# Side-chain choices in a minibinder against a hemerythrin-like protein

How does a small helical protein grip a surface where greasy side chains lie among charged and polar ones? Covering the hydrophobic groups can favor binding, but any polar group stripped of its water needs a new partner. That is the problem posed by our target, a hemerythrin-like domain-containing protein from Rhodospirillales.

Here is the target: MRLRWTDSMILGIPELDEAHRLLFMRLDAVAAAVEARLLEAAQIAFAEFEEANEQHFQFEEALFLKASSHEDDRHRATHSETRRIANNLKEAICDKGDFTAASKILGFLIPDLIIHLHQADATLARALQNSSVSA

And here is the starting binder, 69 residues long: SLRRRVAELAREYGLSDSAKRIIIRILEAAGPELGEYALDTFIKMFSEDPEAREQFLDALKYFAEAEEQ

Modelled complex:
Amino acid sequence: MRLRWTDSMILGIPELDEAHRLLFMRLDAVAAAVEARLLEAAQIAFAEFEEANEQHFQFEEALFLKASSHEDDRHRATHSETRRIANNLKEAICDKGDFTAASKILGFLIPDLIIHLHQADATLARALQNSSVSA
Amino acid sequence: SLRRRVAELAREYGLSDSAKRIIIRILEAAGPELGEYALDTFIKMFSEDPEAREQFLDALKYFAEAEEQ
Repeated sequence: MRLRWTDSMILGIPELDEAHRLLFMRLDAVAAAVEARLLEAAQIAFAEFEEANEQHFQFEEALFLKASSHEDDRHRATHSETRRIANNLKEAICDKGDFTAASKILGFLIPDLIIHLHQADATLARALQNSSVSA
Repeated sequence: SLRRRVAELAREYGLSDSAKRIIIRILEAAGPELGEYALDTFIKMFSEDPEAREQFLDALKYFAEAEEQ
């Protein structure tokens, strides 16, 4: 199974769209390595995904500070939950070498990322567009 | 309710009980207000983009329905 970036995932903010595209590529590499049951490849792919995911969240959270949105706390909560899921995946791959557990966690993380692209980041994109009117 | 709306979506597209539970967990993690907004946006994608819909269903089926633990 391959993860593919589609045009419906474009939010219209180039830096955010590039961060999401990178996240998809990195997560696809993790999924492929887990599917192939290649432990070292999965560990390397996860480290690259974790870095991309954290940079993406830090970018969004910095934008929230500038936008002063009432949605800020809820969006940070979704990032905290995704980080928890990602940490469970890290434990499965890096600490346990448990591909069955890793596969189940990916079944949650992949839909979580797809929904995240449409829910929280669309809310952020609207908040930034509104605040830039009187910059 | 969020759970009722996801149950209706699952029936329309033939989602498994485990897939339904996964979608509910993701939406509820955002909290009740953002979760309902996210569901509105997600349903729009699901109805308007068949390629994104199929990719999402494939991910759920392939990984979440690997039932042997």

Every structure and every verdict on binding comes from computation rather than measurement. We compare each design with the current lead, the best so far. Residues numbered above 69 always belong to the target; lower numbers belong to the binder unless we say otherwise.

1. I26M seems to enhance predicted affinity. On the binder's second helix, methionine keeps isoleucine's contacts with target Phe108, Pro111, Asp112 and Ile115, and adds a backbone hydrogen bond to Gln119. Elsewhere, binder Phe63 reaches Phe108, while Leu34 leaves Arg74. A flexible, unbranched chain may settle more easily here. This becomes the current lead.

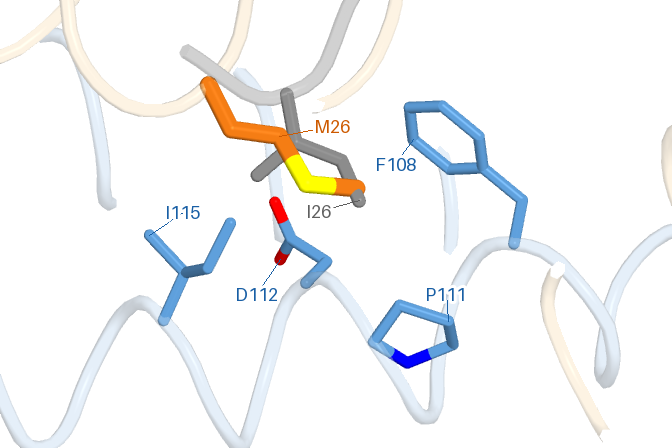
I26M, with the old side chain gray, the new one orange, and target Phe108, Pro111, Asp112 and Ile115 blue. In every panel, a dashed line is a polar contact in that particular model; the description keeps to bonds found in a majority of the models.

2. As long as D49T+E51H+F63Q is included, the binder is predicted to fall far behind the current lead. No reliable bound arrangement emerges. In the lead, Asp49 hydrogen-bonds to target Thr6 and Ser8, Glu51 forms a salt bridge with target Arg4, and Phe63 lies against Lys104, Gly107 and Phe108. Polar and hydrophobic contacts are disturbed together, so we cannot assign the blame.

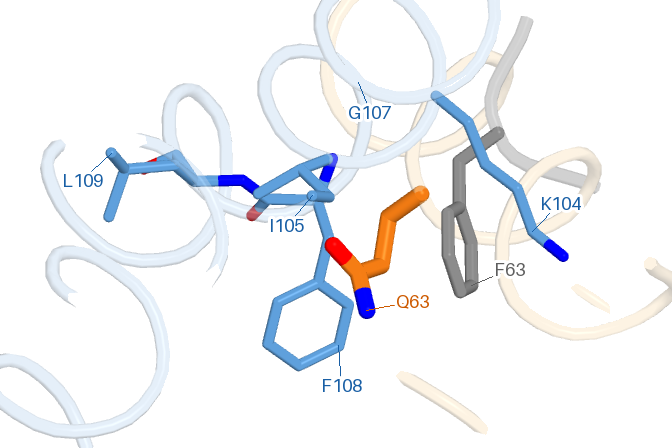
F63Q, laid onto the earlier design's pose, near target Lys104, Gly107 and Phe108.

3. With A59V, the binder likely ranks below the current lead in predicted binding. Ala59, on the fourth helix, nestles against target Gly107, Ile110 and Pro111. Valine loses Gly107, the binder shifts, and Met26 lets go of Phe108 and Asp112. There may be too little room for a branched side chain, and we keep alanine.

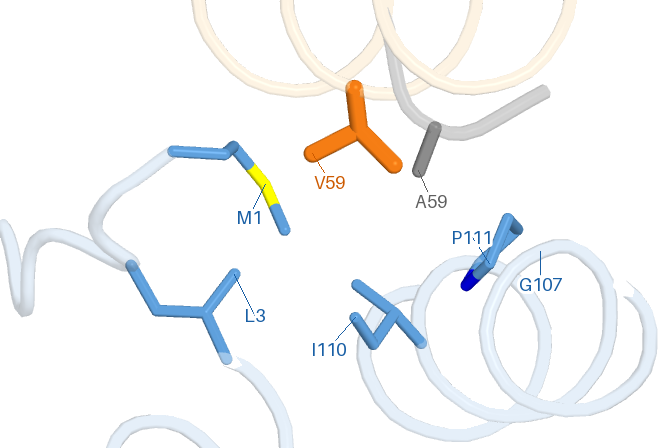
A59V beside target Gly107, Ile110 and Pro111.

4. I23V+G31Y+F63M seems to diminish predicted affinity sharply. Beforehand, Ile23 has no lasting target contact, and Gly31, in a loop, only grazes Arg74. Losing the Phe63 ring beside target Phe108 is a plausible cause, but the other substitutions could disturb the binder's own fold. The variant cannot be placed with confidence, so the question stays open.

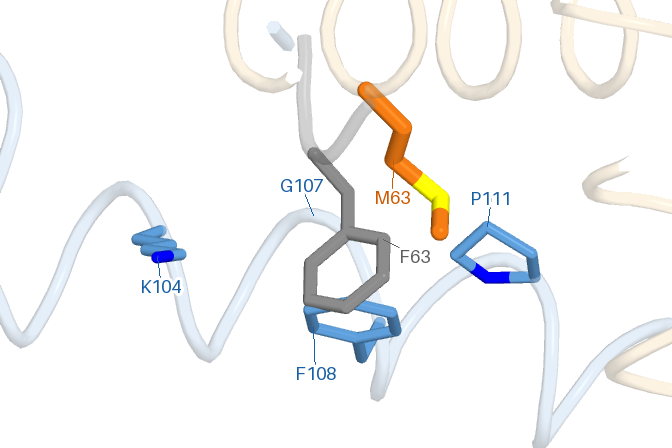
F63M with target Lys104, Gly107, Phe108 and Pro111.

5. As long as F42L is included, the binder is expected to outbind the current lead by a wide margin. Phe42, on the third helix, touches target Ile115 and His118; leucine keeps only Ile115. The binder repositions, bringing Leu34 onto Ala77 and Thr78, and Tyr37 onto Arg74, while giving up some other contacts. The smaller hydrophobe may let the whole helix seat better. The current lead now carries I26M+F42L.

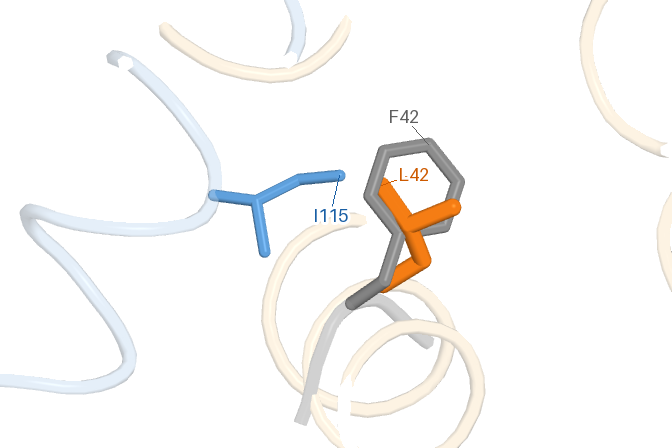
F42L beside target Ile115, with the old binder laid onto the new pose.

6. With A29F, the modelled binder ranks below the current lead. Ala29, on the second helix, only brushes target Glu81 and Arg84. Phenylalanine presses against both and adds a backbone hydrogen bond to Arg84, but binder Phe63 and Ala66 lose Lys104. A greasy ring may be a poor partner for these charged neighbors, despite the added contact.

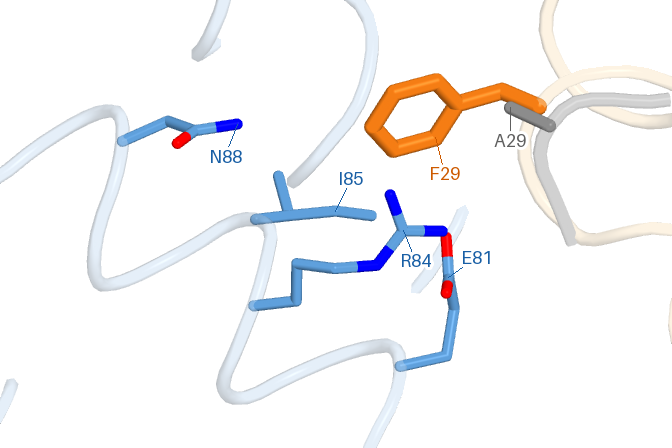
A29F among target Glu81, Arg84, Ile85 and Asn88.

7. F56N seems to cut predicted affinity severely. Phe56, on the fourth helix, covers target Pro111, Ile114 and Ile115, all nonpolar. Asparagine is smaller and polar, presumably unable to replace that hydrophobic cover, and the design finds no dependable position on the target.

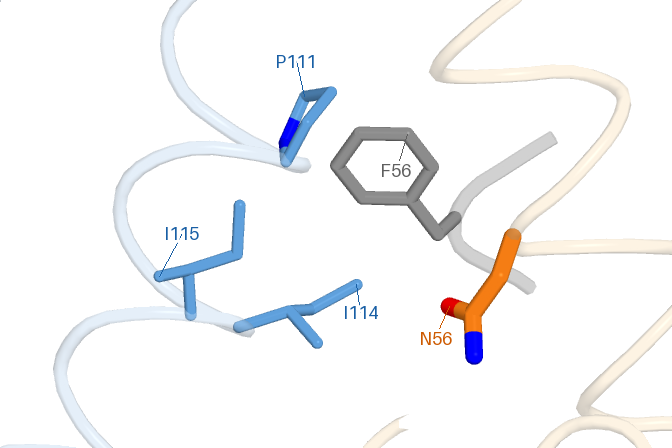
F56N facing target Pro111, Ile114 and Ile115.

8. As long as I22Y+R25Y+M26I is included, the binder is predicted to outbind the current lead. All three sit on the second helix. Tyr25 keeps arginine's contact with target Phe108 and also lies along Lys104, hydrogen-bonding to it. Position 22 loses Phe108, while the restored Ile26 keeps Pro111 and trades Asp112 for Phe108. A neutral ring plausibly suits a lysine neighbor better than arginine does, but no substitution is isolated here. We carry all three forward with F42L.

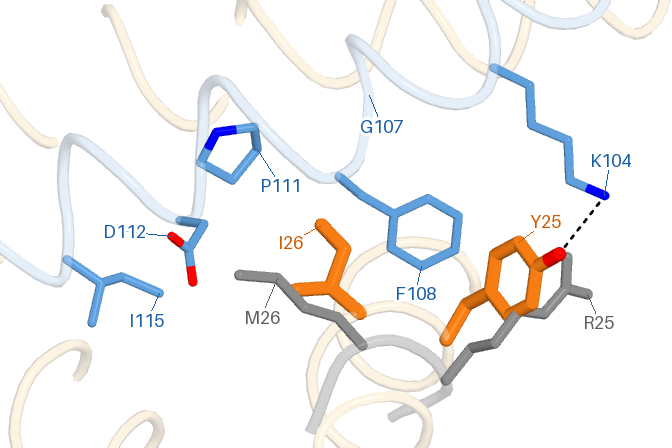
M26I and R25Y with target Lys104, Phe108, Pro111 and Asp112.

9. With A29E+L34R+A52W, the binder likely ranks far below the current lead in computed binding. No convincing complex forms. In the lead, Ala29 rests against target Phe108 and Leu34 against Ala77 and Thr78, while Ala52 skims target Met9, Ile114 and His118. Either the new charges or tryptophan's bulk could be responsible.

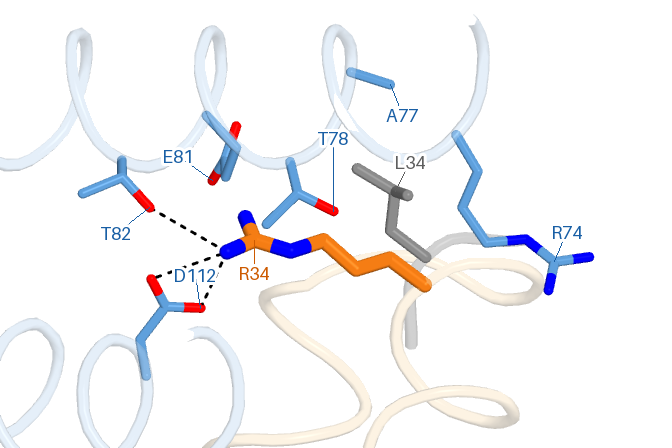
L34R near target Arg74, Ala77, Thr78 and Glu81.

10. I26Y seems to diminish modelled affinity greatly. Tyrosine keeps target Phe108, reaches Ile115 and hydrogen-bonds to Asp112, but gives up Pro111. Its neighbors suffer too: Tyr25 loses Lys104, and Ala29 loses Phe108. A position that accepts isoleucine or methionine may lack space for a rigid ring.

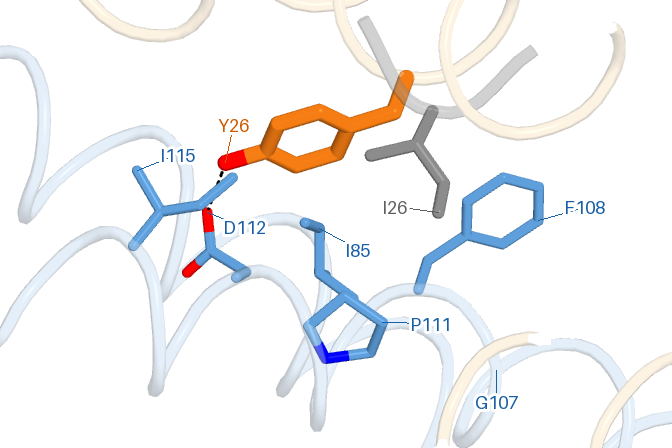
I26Y with target Phe108, Pro111, Asp112 and Ile115.

11. As long as Y37S is included, the binder is expected to underperform the current lead badly. Tyr37 stretches from the third helix across target Arg74, Thr78 and Gln119, whereas serine scarcely reaches Arg126. The binder moves, and Tyr25 loses Lys104 and Phe108. The large side chain probably helps hold the binder's orientation.

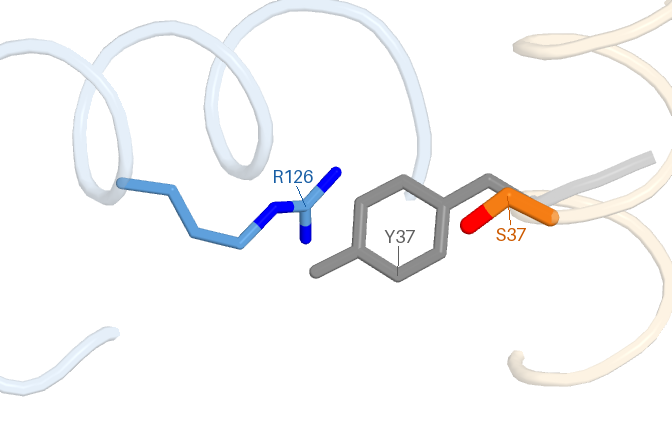
Y37S near target Arg126, with the old binder laid onto the new pose.

12. With E51Y+K61R+A66L, predicted binding ranks far below that of the current lead. Along the fourth helix, position 51 moves from target Thr6 to target Ser8, and arginine fails to keep Lys61's salt bridge with target Glu35. Leu66 only grazes Ser103, where alanine fits against Ser103 and Lys104. Tyr25 also loses Lys104. We cannot separate these costs, but notice that keeping a charge need not keep a salt bridge.

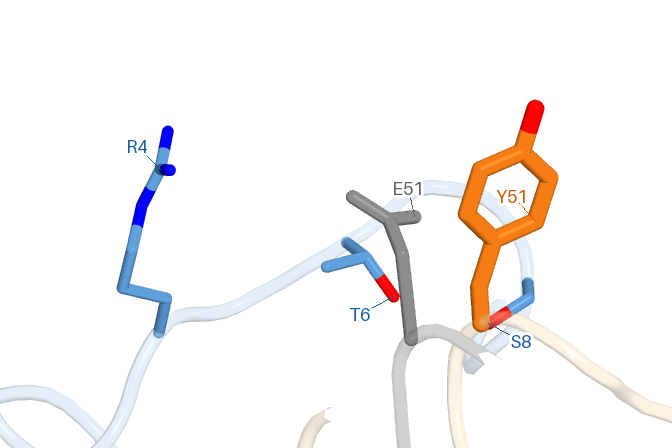
E51Y beside target Arg4, Thr6 and Ser8.

13. E51A seems to leave predicted affinity intact. Glutamate's contact with target Thr6 dwindles to a light touch, with no changes elsewhere. That side chain apparently contributes little in this lead, so its loss alone is unlikely to explain the previous result. The current lead stays, with Glu51.

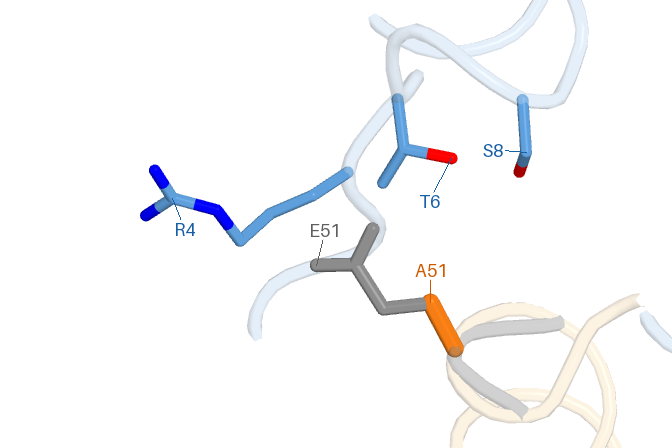
E51A beside target Arg4, Thr6 and Ser8.

14. As long as A30Y is included, the binder is predicted to track the current lead closely. Ala30, on the second helix, hardly reaches target Glu81. Tyrosine lies against Glu81 and Asp112 and hydrogen-bonds to the latter. Perhaps the cost of drawing water away from those acids cancels the gain. We do not carry it forward.

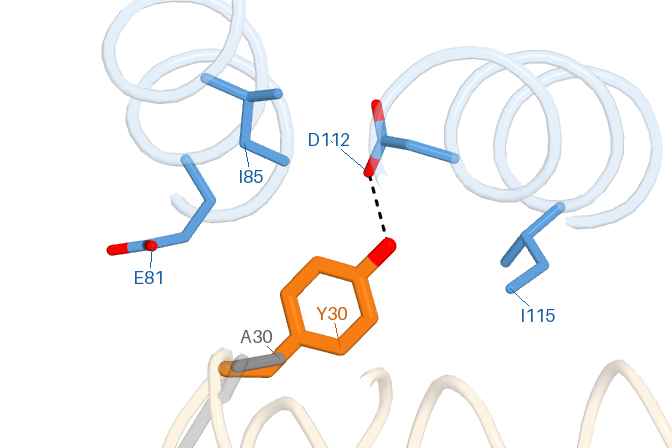
A30Y with target Glu81, Ile85, Asp112 and Ile115.

15. With S47K+A59I+Y62A, the modelled binder ranks far below the current lead. Position 47 stays clear of the target, and isoleucine at 59 keeps Ile110 but exchanges Pro111 for target Met1. Alanine at 62 gives up tyrosine's hydrogen bond to target Glu35, its backbone hydrogen bond to Ser103, and its packing against Leu106 and Ile110. Both that loss and crowding at 59 are plausible causes.

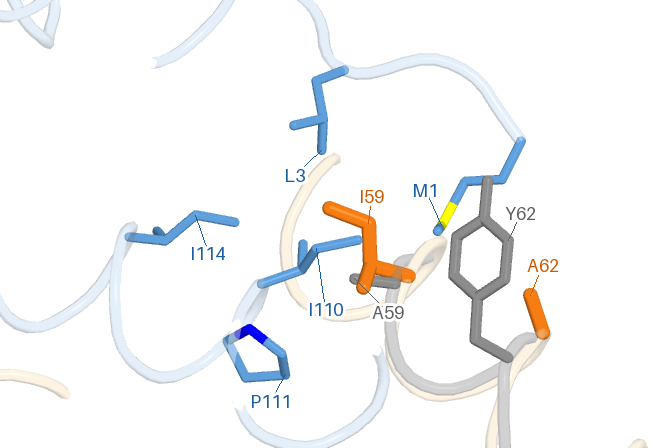
Y62A and A59I near target Met1, Ile110 and Pro111, with the old binder laid onto the new pose.

16. A29F+L34A+Y62E seems to reduce computed affinity steeply. Position 29 leaves target Phe108 for Glu81, and the shortened residue 34 retains only a trace of contact with Thr78. Glu62 hydrogen-bonds to the backbone of target Met1 but abandons tyrosine's partners. Repulsion from target Glu35 may contribute, though three helices change at once.

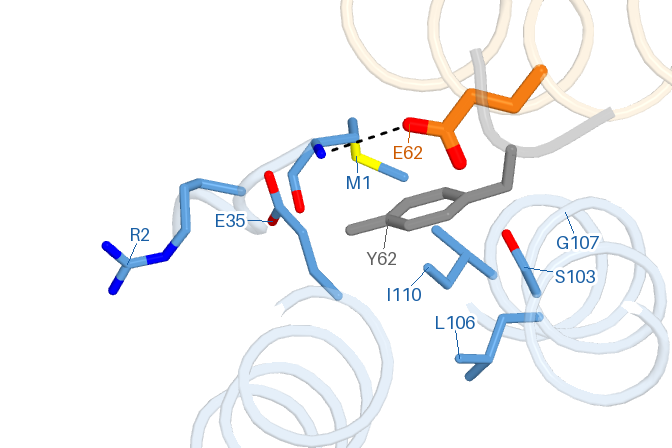
Y62E with target Met1, Glu35, Ser103, Leu106 and Ile110.

17. As long as I26L+D58P+K61A is included, the binder is expected to trail the current lead by a long way. Leucine keeps isoleucine's partners, target Phe108 and Pro111. Asp58 has only a glancing contact with target Met1, but proline could distort the fourth helix. Ala61 cannot form the salt bridge to target Glu35, and Tyr25 again loses Lys104. The individual effects remain unresolved.

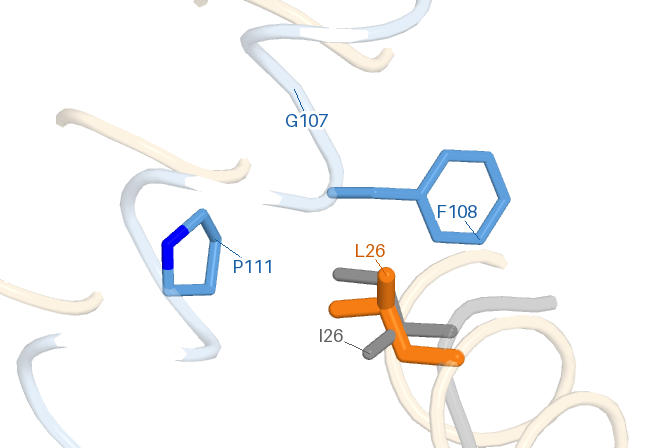
I26L against target Gly107, Phe108 and Pro111.

18. With Y25W, the binder likely ranks far below the current lead in predicted affinity. Tryptophan still meets target Phe108 but loses both the packing and the hydrogen bond with Lys104. Farther off, Ala59 leaves Ile110 and Pro111. Being aromatic is apparently not enough; tyrosine's shape and hydroxyl seem to matter.

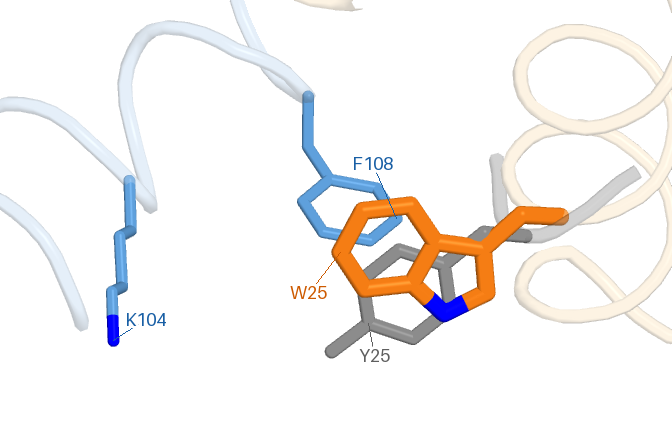
Y25W beside target Lys104 and Phe108.

19. Y62A seems to diminish predicted affinity drastically. Tyrosine's contacts with target Glu35, Ser103, Leu106 and Ile110 give way to a faint touch on target Met1. The binder shifts, Tyr25 loses Lys104, and Ala29 loses Phe108. This substitution alone suffices for a large loss like that of design 15, suggesting that Tyr62 anchors the fourth helix.

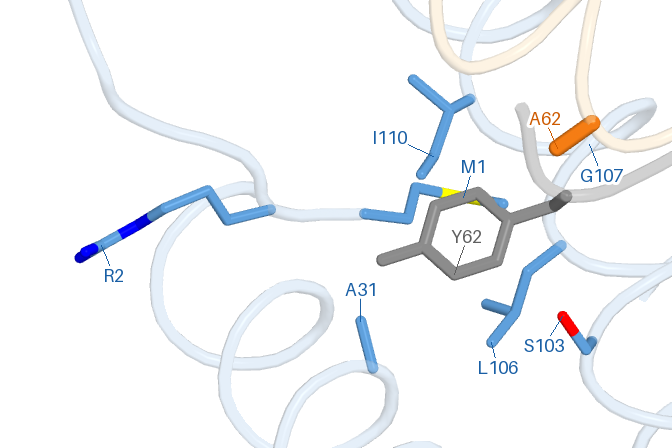
Y62A with target Met1, Ser103, Leu106 and Ile110.

The best overall is design 8, predicted to bind far better than the start. It differs from the start by I22Y+R25Y+F42L, with position 26 back at isoleucine.

Here is its sequence: SLRRRVAELAREYGLSDSAKRYIIYILEAAGPELGEYALDTLIKMFSEDPEAREQFLDALKYFAEAEEQ

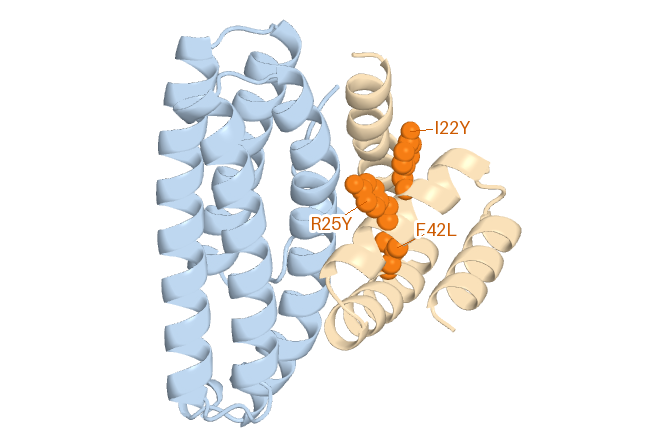
The final complex, with the target pale blue, the binder pale orange, and side chains that differ from the start as orange spheres.

So what does this target want? The predictions favor a closely fitted hydrophobic center over target Phe108, Ile110, Pro111 and Ile115. On the binder, that means phenylalanine at 56, leucine rather than phenylalanine at 42, isoleucine or methionine at 26, and small alanines at 29 and 59. Around that center they favor tyrosines: Tyr25 for target Lys104 and Phe108, Tyr37 for target Arg74, Thr78 and Gln119, and Tyr62 for target Glu35, Leu106 and Ile110. Binder Leu34, Asp49, Lys61 and Phe63 also look worth keeping, although that evidence comes only from combined substitutions. There is some freedom at 30 and 51, which tolerate tyrosine and alanine respectively.

The predictions argue against rings at 26 or 29, branching at 59, tryptophan at 25, and small replacements for the aromatics at 37, 56 and 62. Above all, they favor side chains that let the rest of the interface stay seated, since a new local contact may not repay what is lost elsewhere.